# Design review: a nanobody against a Nocardioides PH domain-containing protein

The target was a Pleckstrin Homology (PH) domain-containing protein from Nocardioides.

Target sequence: MPNMSSTSWDKTASLYDGPRAVGGRLHVTPDQRLQFRPHGFDRALGGRTLDIGLDTTTRLSRTKRTWFAPRRHVLVETADGTRARPLVNGAADLIERLAGAARTAGANPDVDNH

Starting nanobody, numbered sequentially along the chain: EVQLVESGGGLVQPGGSLRLSCAASGFTFRYYLMSWVRQAPGKGLEWVSYIDGDGGFINYADSVKGRFTISRDNSKNTLYLQMNSLRAEDTASYYCARVNVLTGTFDVWGQGTLVTVSS

Modelled complex:
Amino acid sequence: MPNMSSTSWDKTASLYDGPRAVGGRLHVTPDQRLQFRPHGFDRALGGRTLDIGLDTTTRLSRTKRTWFAPRRHVLVETADGTRARPLVNGAADLIERLAGAARTAGANPDVDNH
Amino acid sequence: EVQLVESGGGLVQPGGSLRLSCAASGFTFRYYLMSWVRQAPGKGLEWVSYIDGDGGFINYADSVKGRFTISRDNSKNTLYLQMNSLRAEDTASYYCARVNVLTGTFDVWGQGTLVTVSS
Repeated sequence: MPNMSSTSWDKTASLYDGPRAVGGRLHVTPDQRLQFRPHGFDRALGGRTLDIGLDTTTRLSRTKRTWFAPRRHVLVETADGTRARPLVNGAADLIERLAGAARTAGANPDVDNH
Repeated sequence: EVQLVESGGGLVQPGGSLRLSCAASGFTFRYYLMSWVRQAPGKGLEWVSYIDGDGGFINYADSVKGRFTISRDNSKNTLYLQMNSLRAEDTASYYCARVNVLTGTFDVWGQGTLVTVSS
């Protein structure tokens, strides 16, 4: 087998949690999972975690929020109805990475990276 | 009880500087995007700037870019606005506001602090 370069990706991000956006680290793992860990204090105070197998991904899209400045938000939708909304610099790059990881895991998500 | 309380407003000459503070209480401050919004006398509300919970995403209205700096200190539950190179058109009541990212609206407001820029 050729050397399988890590598809890991790790970046500071926020994850939407109702009216809130909880800061933390967003990680795409070599075994094709999307994980979010809130910063240490946020976790102790009930900050939301995330752990999604990308094999379950059905749709990946980028949305605009324009009323308080143009922002690029990522929406990850899975077969079980999960809707995760990371806020991250480089949202277009994240969507491409997620699409690649999902395809590697056997999924064929609908991708809207505008 | 959820509260935002602004301070630091006052009278300043054109070209001067002021630093506004907003003390937050009654909610988990670091989880919320926060914003400054201003209202000039007789005018509507104008969004000024926002900052996300950990300070990683910041933006400004074009009218204040390069002159104003938003910041926050989550250990003190305080939002700041450093205003430099003030102009007469910056005269306004300045409000600290909490952003509800689900609805895209401001769901908690302070009472405002008046900034007057006059010769």

All structures and binding effects described here were computed, and none was measured.

## Step 1: Asp54→Met and Asn100→Asp

The thing to know about the binder changes Asp54→Met in CDR2 and Asn100→Asp in CDR3 is that they weakened the predicted interaction. Neither this variant nor the starting design docked reliably, so contacts could not explain the result. Both changes were dropped.

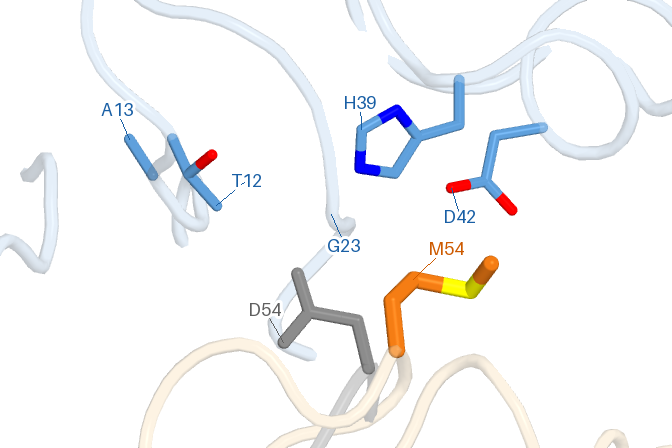
Asp54→Met with target Thr12, His39 and Asp42, showing the old side chain in gray, the new one in orange and target residues in blue. Only one of the repeated predictions is pictured each time, with dashes for its possible hydrogen bonds; the text follows the consensus of the predictions, so the two can differ.

## Step 2: Arg30→Asn and Tyr32→Glu

Computed for Arg30→Asn and Tyr32→Glu, both in CDR1: weaker binding. The loop traded a positive charge and an aromatic ring for an amide and an acid, and still found no dependable placement. The starting design stayed.

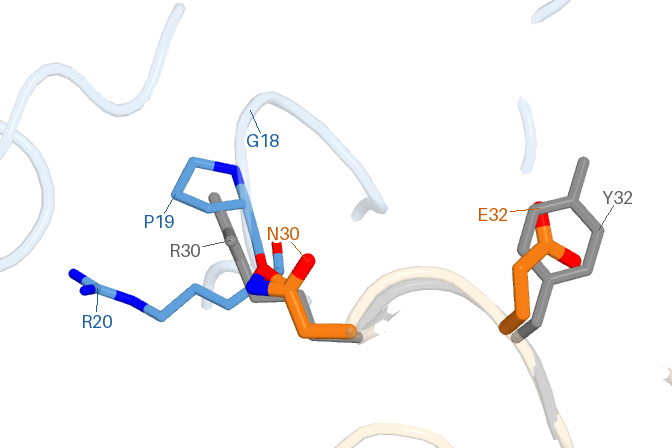
Arg30→Asn and Tyr32→Glu with target Gly18, Pro19 and Arg20, the old binder laid onto the new pose.

## Step 3: Phe57→Trp and Gly104→Tyr

Phe57→Trp in CDR2 and Gly104→Tyr in CDR3 likely disfavored complex formation in the model. Both added aromatic bulk, but the docking remained too uncertain to show what it met. Neither was kept.

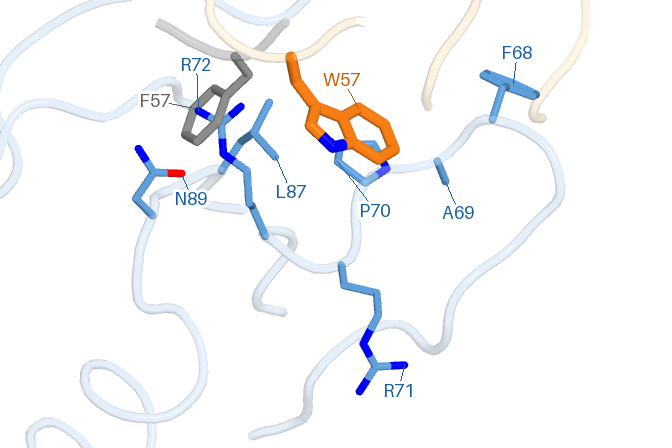
Phe57→Trp with target Phe68, Pro70, Arg72 and Leu87.

## Step 4: Tyr32→Leu and Asn59→Val

Tyr32→Leu in CDR1 and Asn59→Val in CDR2 made predicted binding weaker. Replacing hydrogen-bonding side chains with aliphatic ones did not settle the binder on the target, and the pair was discarded.

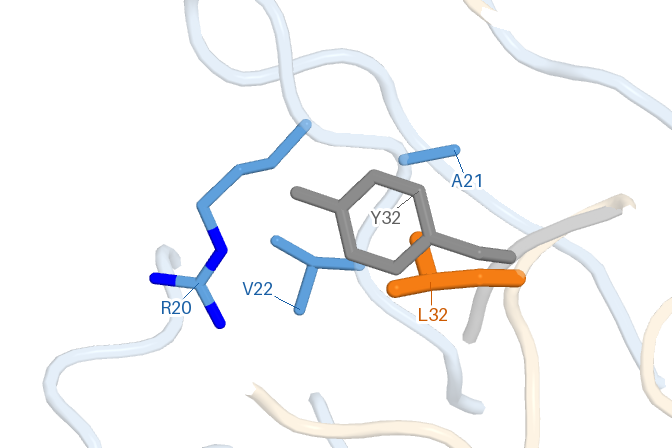
Tyr32→Leu with target Arg20, Ala21 and Val22, the old binder laid onto the new pose.

## Step 5: Tyr31→Trp and Tyr50→Asp

Under Tyr31→Trp in CDR1 and Tyr50→Asp in CDR2, modelled binding was worse. One ring grew and the other gave way to a short acid, with no trustworthy interface to interpret. The starting design remained.

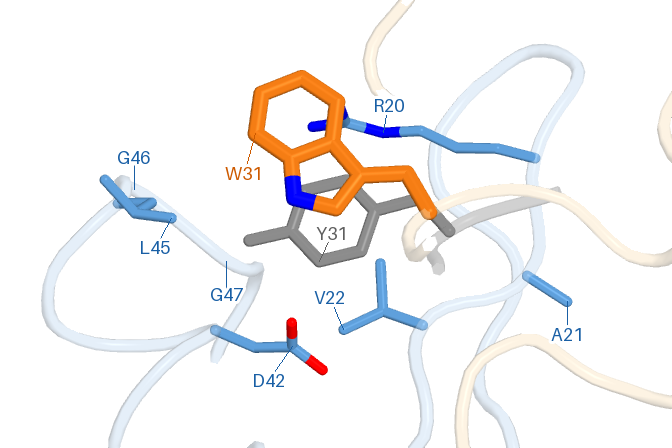
Tyr31→Trp with target Arg20, Val22, Asp42 and Leu45.

## Step 6: Phe57→His and Gly104→Lys

The thing to know about Phe57→His in CDR2 and Gly104→Lys in CDR3 is that they weakened the computed interaction. These polar side chains left the docking as unresolved as the aromatics of step 3 had, and were also dropped.

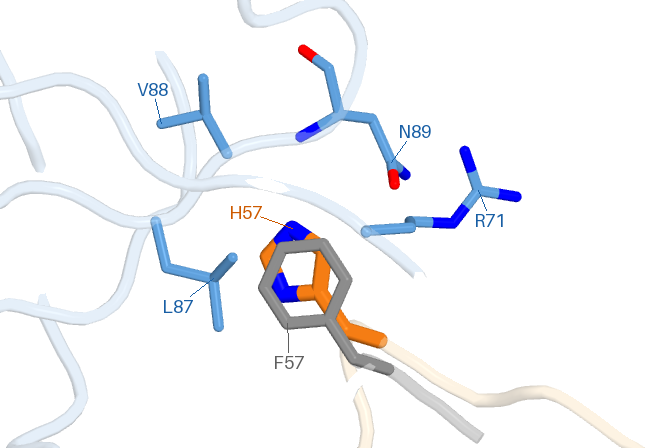
Phe57→His with target Arg71, Leu87, Val88 and Asn89.

## Step 7: Arg30→Glu and Leu102→Glu

Computed for Arg30→Glu in CDR1 and Leu102→Glu in CDR3: tighter binding. A credible arrangement appeared for the first time, with binder Glu30 grazing target His39 and Leu45, and binder Glu102 resting against target Gly18. These modest contacts did not explain the gain or show which change caused it. The variant became the best design so far.

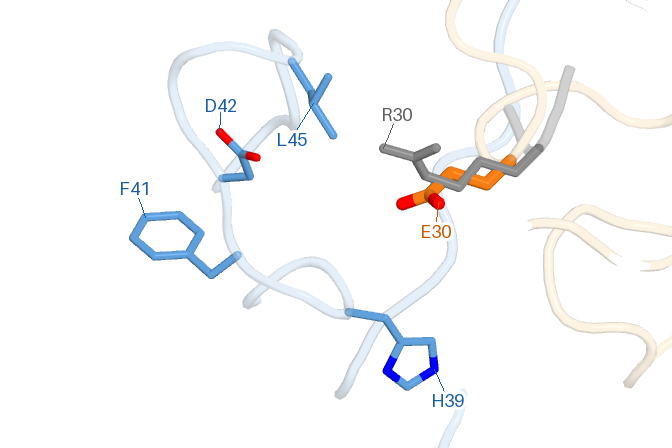
Arg30→Glu with target His39, Phe41, Asp42 and Leu45.

## Step 8: Thr28→Gly, Leu33→Met and Glu102→Asn

Thr28→Gly and Leu33→Met in CDR1, with Glu102→Asn in CDR3, likely disfavored complex formation, and by a large predicted margin. Binder Thr28 had brushed target Leu45, while Leu33 had lain against target Phe68 and Glu102 against target Gly18. Afterward the docking was unreliable again. Greater flexibility in CDR1 or the missing charge might have been responsible, and all three changes were rejected.

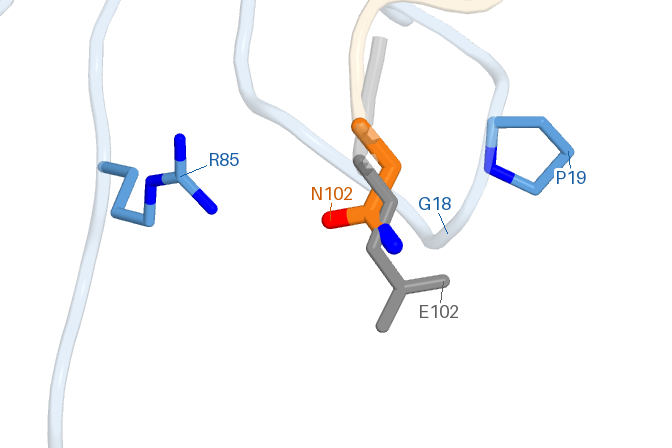
Glu102→Asn with target Gly18, Pro19 and Arg85.

## Step 9: Tyr31→Phe and Tyr50→Leu

Tyr31→Phe in CDR1 and Tyr50→Leu in CDR2 probably made predicted binding weaker. Binder Phe31 kept target Arg20, Val22 and the backbone hydrogen bond with Ala21, but lost Leu45 and Gly47. Binder Leu50 still met target Trp67 and Phe68, but lost Ala69 and the tyrosine's hydrogen bond to its backbone. Binder Asp54 also lost its hydrogen bond to target His39. The missing bonds may have mattered, and the step 7 design stayed.

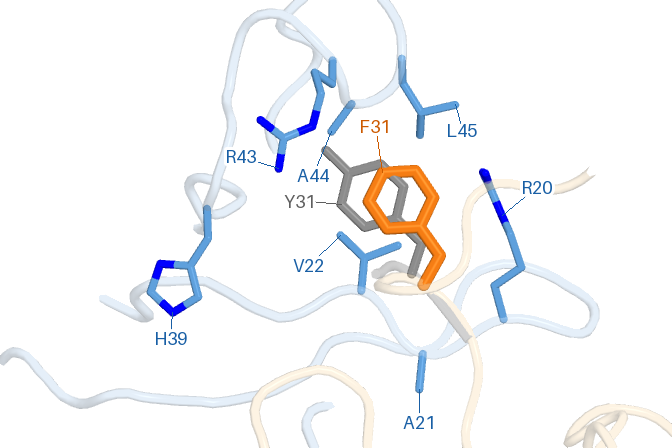
Tyr31→Phe with target Arg20, Ala21, Val22 and Leu45.

## Step 10: Tyr31→Phe, Asp54→Tyr and Phe57→Ile

Under Tyr31→Phe in CDR1, with Asp54→Tyr and Phe57→Ile in CDR2, predicted binding was far better. Binder Phe31 held on to target Arg20 and the Ala21 backbone bond, exchanging Val22, Leu45 and Gly47 for Asp42. Binder Tyr54 leaned on target His39 without the aspartate's hydrogen bond. Where binder Phe57 had met target Arg72, Val88 and Asn89, Ile57 met Ala13, Leu87 and Val88, a nonpolar patch suited to a branched aliphatic side chain.

Binder Leu33 also reached target Leu87, and the backbone of binder Gly56 hydrogen-bonded to target Asn89. CDR2 seemed better seated, though no single change could be credited. All three were carried forward.

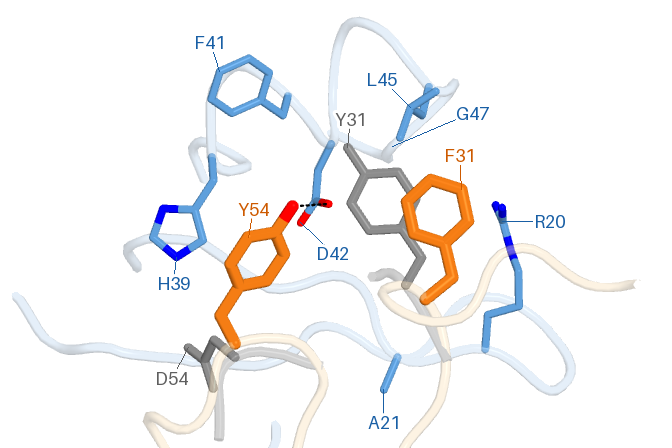
Tyr31→Phe and Asp54→Tyr with target Arg20, Ala21, His39 and Asp42.

## Step 11: Ile58→Trp and Gly104→Glu

The thing to know about Ile58→Trp in CDR2 and Gly104→Glu in CDR3 is that they greatly weakened the predicted interaction. Binder Ile58 had made no lasting contact, and Trp58 only skimmed target Asn89. Binder Gly104 had grazed target Thr66 and Phe68, whereas Glu104 pressed against Phe68. Binder Leu33, Leu45 and Ile57 gained contacts with target Ala21, Trp67 and Asn89, respectively. Added contacts did not account for a loss, and the pair was dropped.

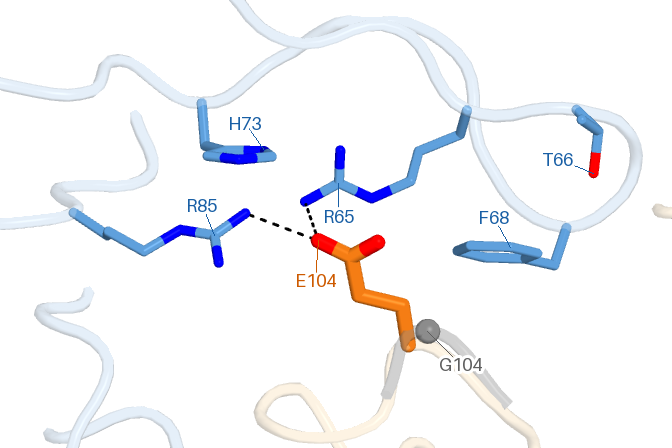
Gly104→Glu with target Arg65, Thr66 and Phe68.

## Step 12: Asn59→Lys and Phe106→Pro

Computed for Asn59→Lys in CDR2 and Phe106→Pro in CDR3: weaker binding. Binder Asn59 had rested on target Pro70 and Arg71, and the lysine put a positive charge beside that arginine. Binder Phe106 had engaged target Trp67 and Phe68, but proline reached only Trp67. Repulsion and reduced aromatic contact were both plausible costs, despite a new contact between binder Phe31 and target Ala44. Neither change was kept.

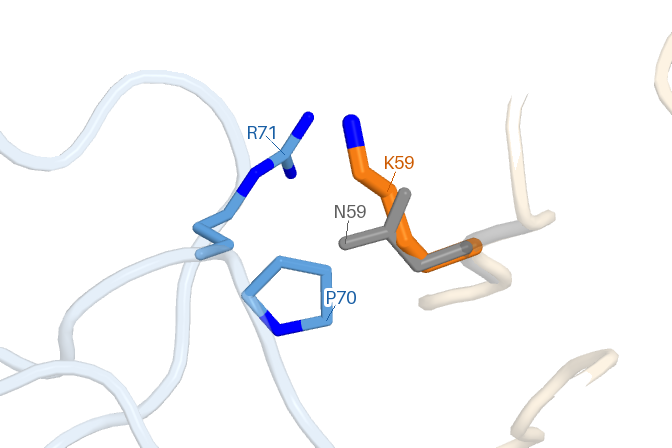
Asn59→Lys with target Pro70 and Arg71.

## Step 13: Ile58→Trp and Phe106→Pro

Ile58→Trp in CDR2 with Phe106→Pro in CDR3 likely disfavored complex formation, with a large computed loss. Like the isoleucine, binder Trp58 found no stable partner. Binder Pro106 this time kept target Phe68 and lost Trp67, while binder Ile57 picked up target Thr12. Both variants containing Trp58 had fared very poorly, suggesting that its bulk disturbed CDR2, although it was never tested alone. The step 10 design stayed.

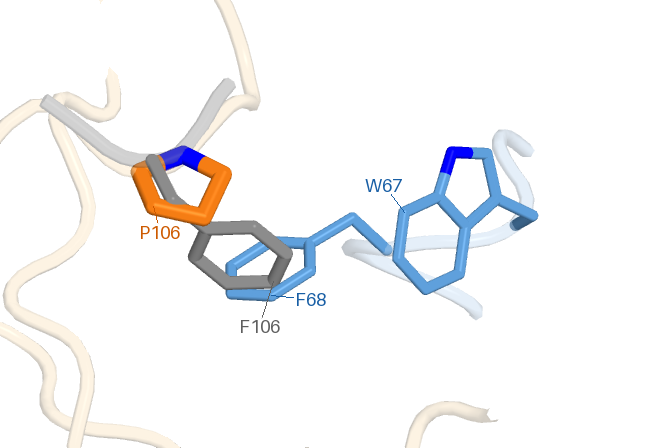
Phe106→Pro with target Trp67 and Phe68.

## Step 14: Gly56→Ile and Glu102→Lys

Gly56→Ile in CDR2 and Glu102→Lys in CDR3 made modelled binding weaker. Binder Ile56 preserved the backbone bond to target Asn89 and added contact with Thr12. Binder Lys102 stayed against target Gly18 and gained a backbone hydrogen bond with it. The contacts did not explain the decline. Charge reversal, or a branched residue constraining the former glycine position, might have contributed. Both changes were dropped.

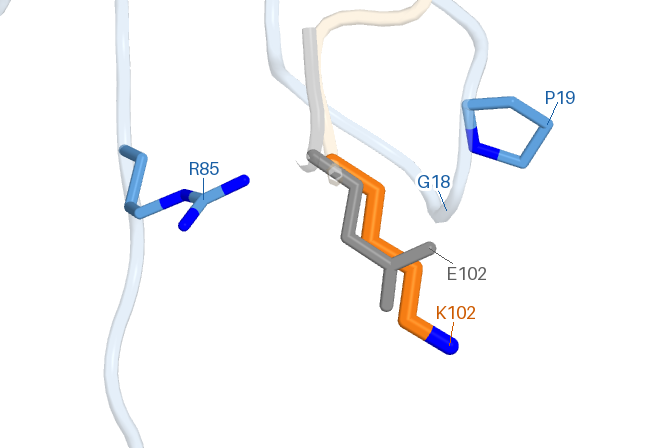
Glu102→Lys with target Gly18, Pro19 and Arg85.

## Step 15: Thr28→Phe and Val101→Trp

Under Thr28→Phe in CDR1 and Val101→Trp in CDR3, predicted binding was far worse. Binder Thr28 had no consistent partner, but Val101 had nestled against target Tyr16, Pro19 and Arg20, with a backbone hydrogen bond to Pro19. The variant no longer docked convincingly, perhaps because tryptophan was too large for that site. It was rejected.

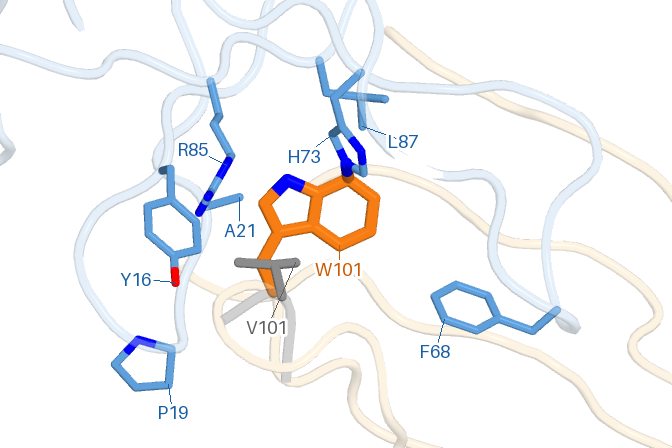
Val101→Trp with target Tyr16, Pro19, Phe68 and Leu87.

## Step 16: Glu30→Arg and Gly56→Asp

The thing to know about Glu30→Arg in CDR1 and Gly56→Asp in CDR2 is that they strengthened the predicted interaction. Binder Glu30 had only brushed target Ala21 and Asp42, whereas the restored arginine lay against Asp42 and formed a salt bridge. Binder Asp56 kept the backbone bond to target Asn89 and reached Thr12, and binder Phe31 regained target Val22.

Opposite charges offered a plausible explanation, though the changes were not separated. The result also hinted that Glu102 had mattered more than Glu30 in step 7. This became the best design so far.

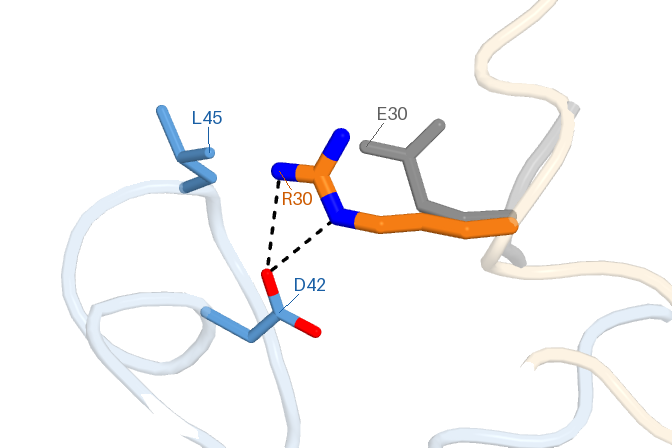
Glu30→Arg with target Asp42 and Leu45.

## Step 17: Tyr50→Leu and Gly104→Glu

Computed for Tyr50→Leu in CDR2 and Gly104→Glu in CDR3: essentially unaltered binding. Binder Tyr50 had lain against target Ala69, while Leu50 only grazed Phe68. Binder Glu104 met target Phe68 more fully than glycine had, and binder Ile57 lost target Ala13. The changes were either tolerated or offset each other, which cast further suspicion on Trp58 in step 11. The step 16 design stayed.

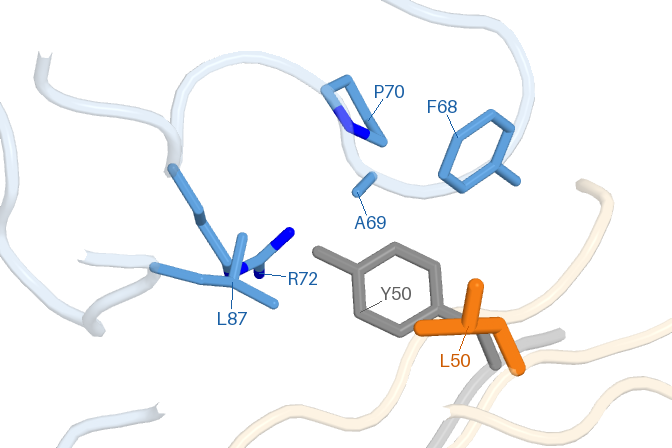
Tyr50→Leu with target Phe68, Ala69 and Pro70.

## Step 18: Tyr54→Asp and Phe106→Val

Tyr54→Asp in CDR2 and Phe106→Val in CDR3 likely disfavored complex formation, with a steep predicted decline. Binder Tyr54 had covered target Gly23, His39 and Asp42, hydrogen-bonding to Asp42. Aspartate bonded to His39 instead and put a negative charge near Asp42. Binder Val106 only skimmed target Phe68, where phenylalanine had engaged both Trp67 and Phe68.

Binder Arg30 gained target Phe41 and binder Val37 gained target Trp67, but binder Leu33 lost target Leu87. Repulsion and the removal of both rings probably outweighed the gains, and the changes were dropped.

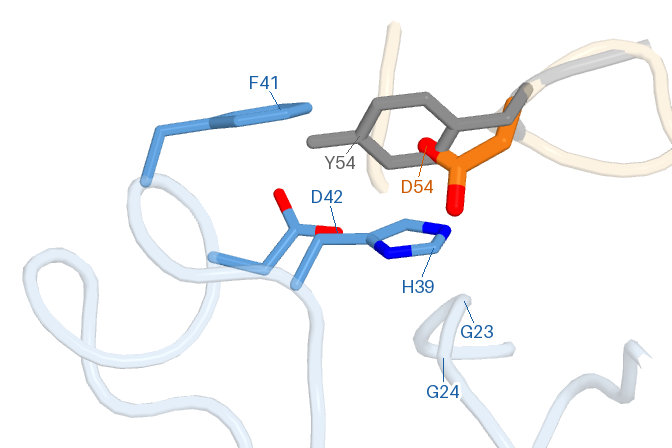
Tyr54→Asp with target Gly23, His39 and Asp42.

## The final design and what the target favored

The step 16 design was the best overall, with a confidently modelled interface and far better predicted binding than the start. It carried Tyr31→Phe, Asp54→Tyr, Gly56→Asp, Phe57→Ile and Leu102→Glu, with Arg30 restored.

Final sequence: EVQLVESGGGLVQPGGSLRLSCAASGFTFRFYLMSWVRQAPGKGLEWVSYIDGYGDIINYADSVKGRFTISRDNSKNTLYLQMNSLRAEDTASYYCARVNVETGTFDVWGQGTLVTVSS

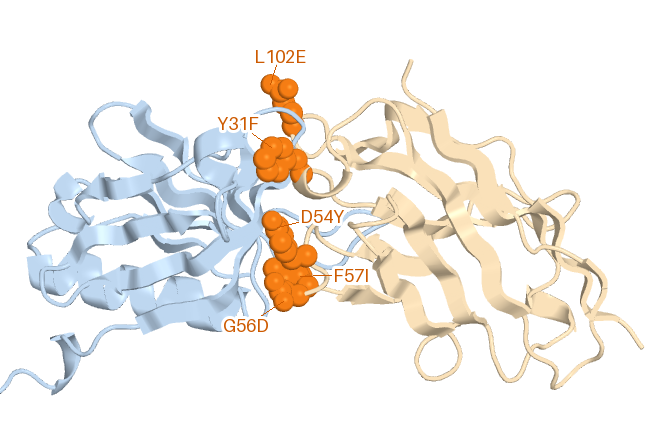
The final complex, with the target in pale blue, the binder in pale orange and side chains that differ from the start as orange spheres.

Because changes came in groups, individual preferences were inferences. Around target Asp42, the predictions favored a positive charge at binder position 30 and an aromatic hydrogen-bond donor at 54. Along target Gly18 to Val22, they favored aromatics at binder 31 and 32, a compact valine at 101 and glutamate at 102, with backbone hydrogen bonds from 31, 101 and 102.

Target Leu87 suited aliphatic side chains at binder 33 and 57, while binder Asp52 and the Asp56 backbone hydrogen-bonded to target Ser14 and Asn89, respectively. Target Trp67 and Phe68 suited aromatic partners, supplied by binder Phe106 and framework Trp47.

The predictions argued against an acid at binder 54 near target Asp42, lysine at binder 59 near target Arg71, tryptophan at binder 58 or 101, and smaller nonaromatic side chains at binder 106.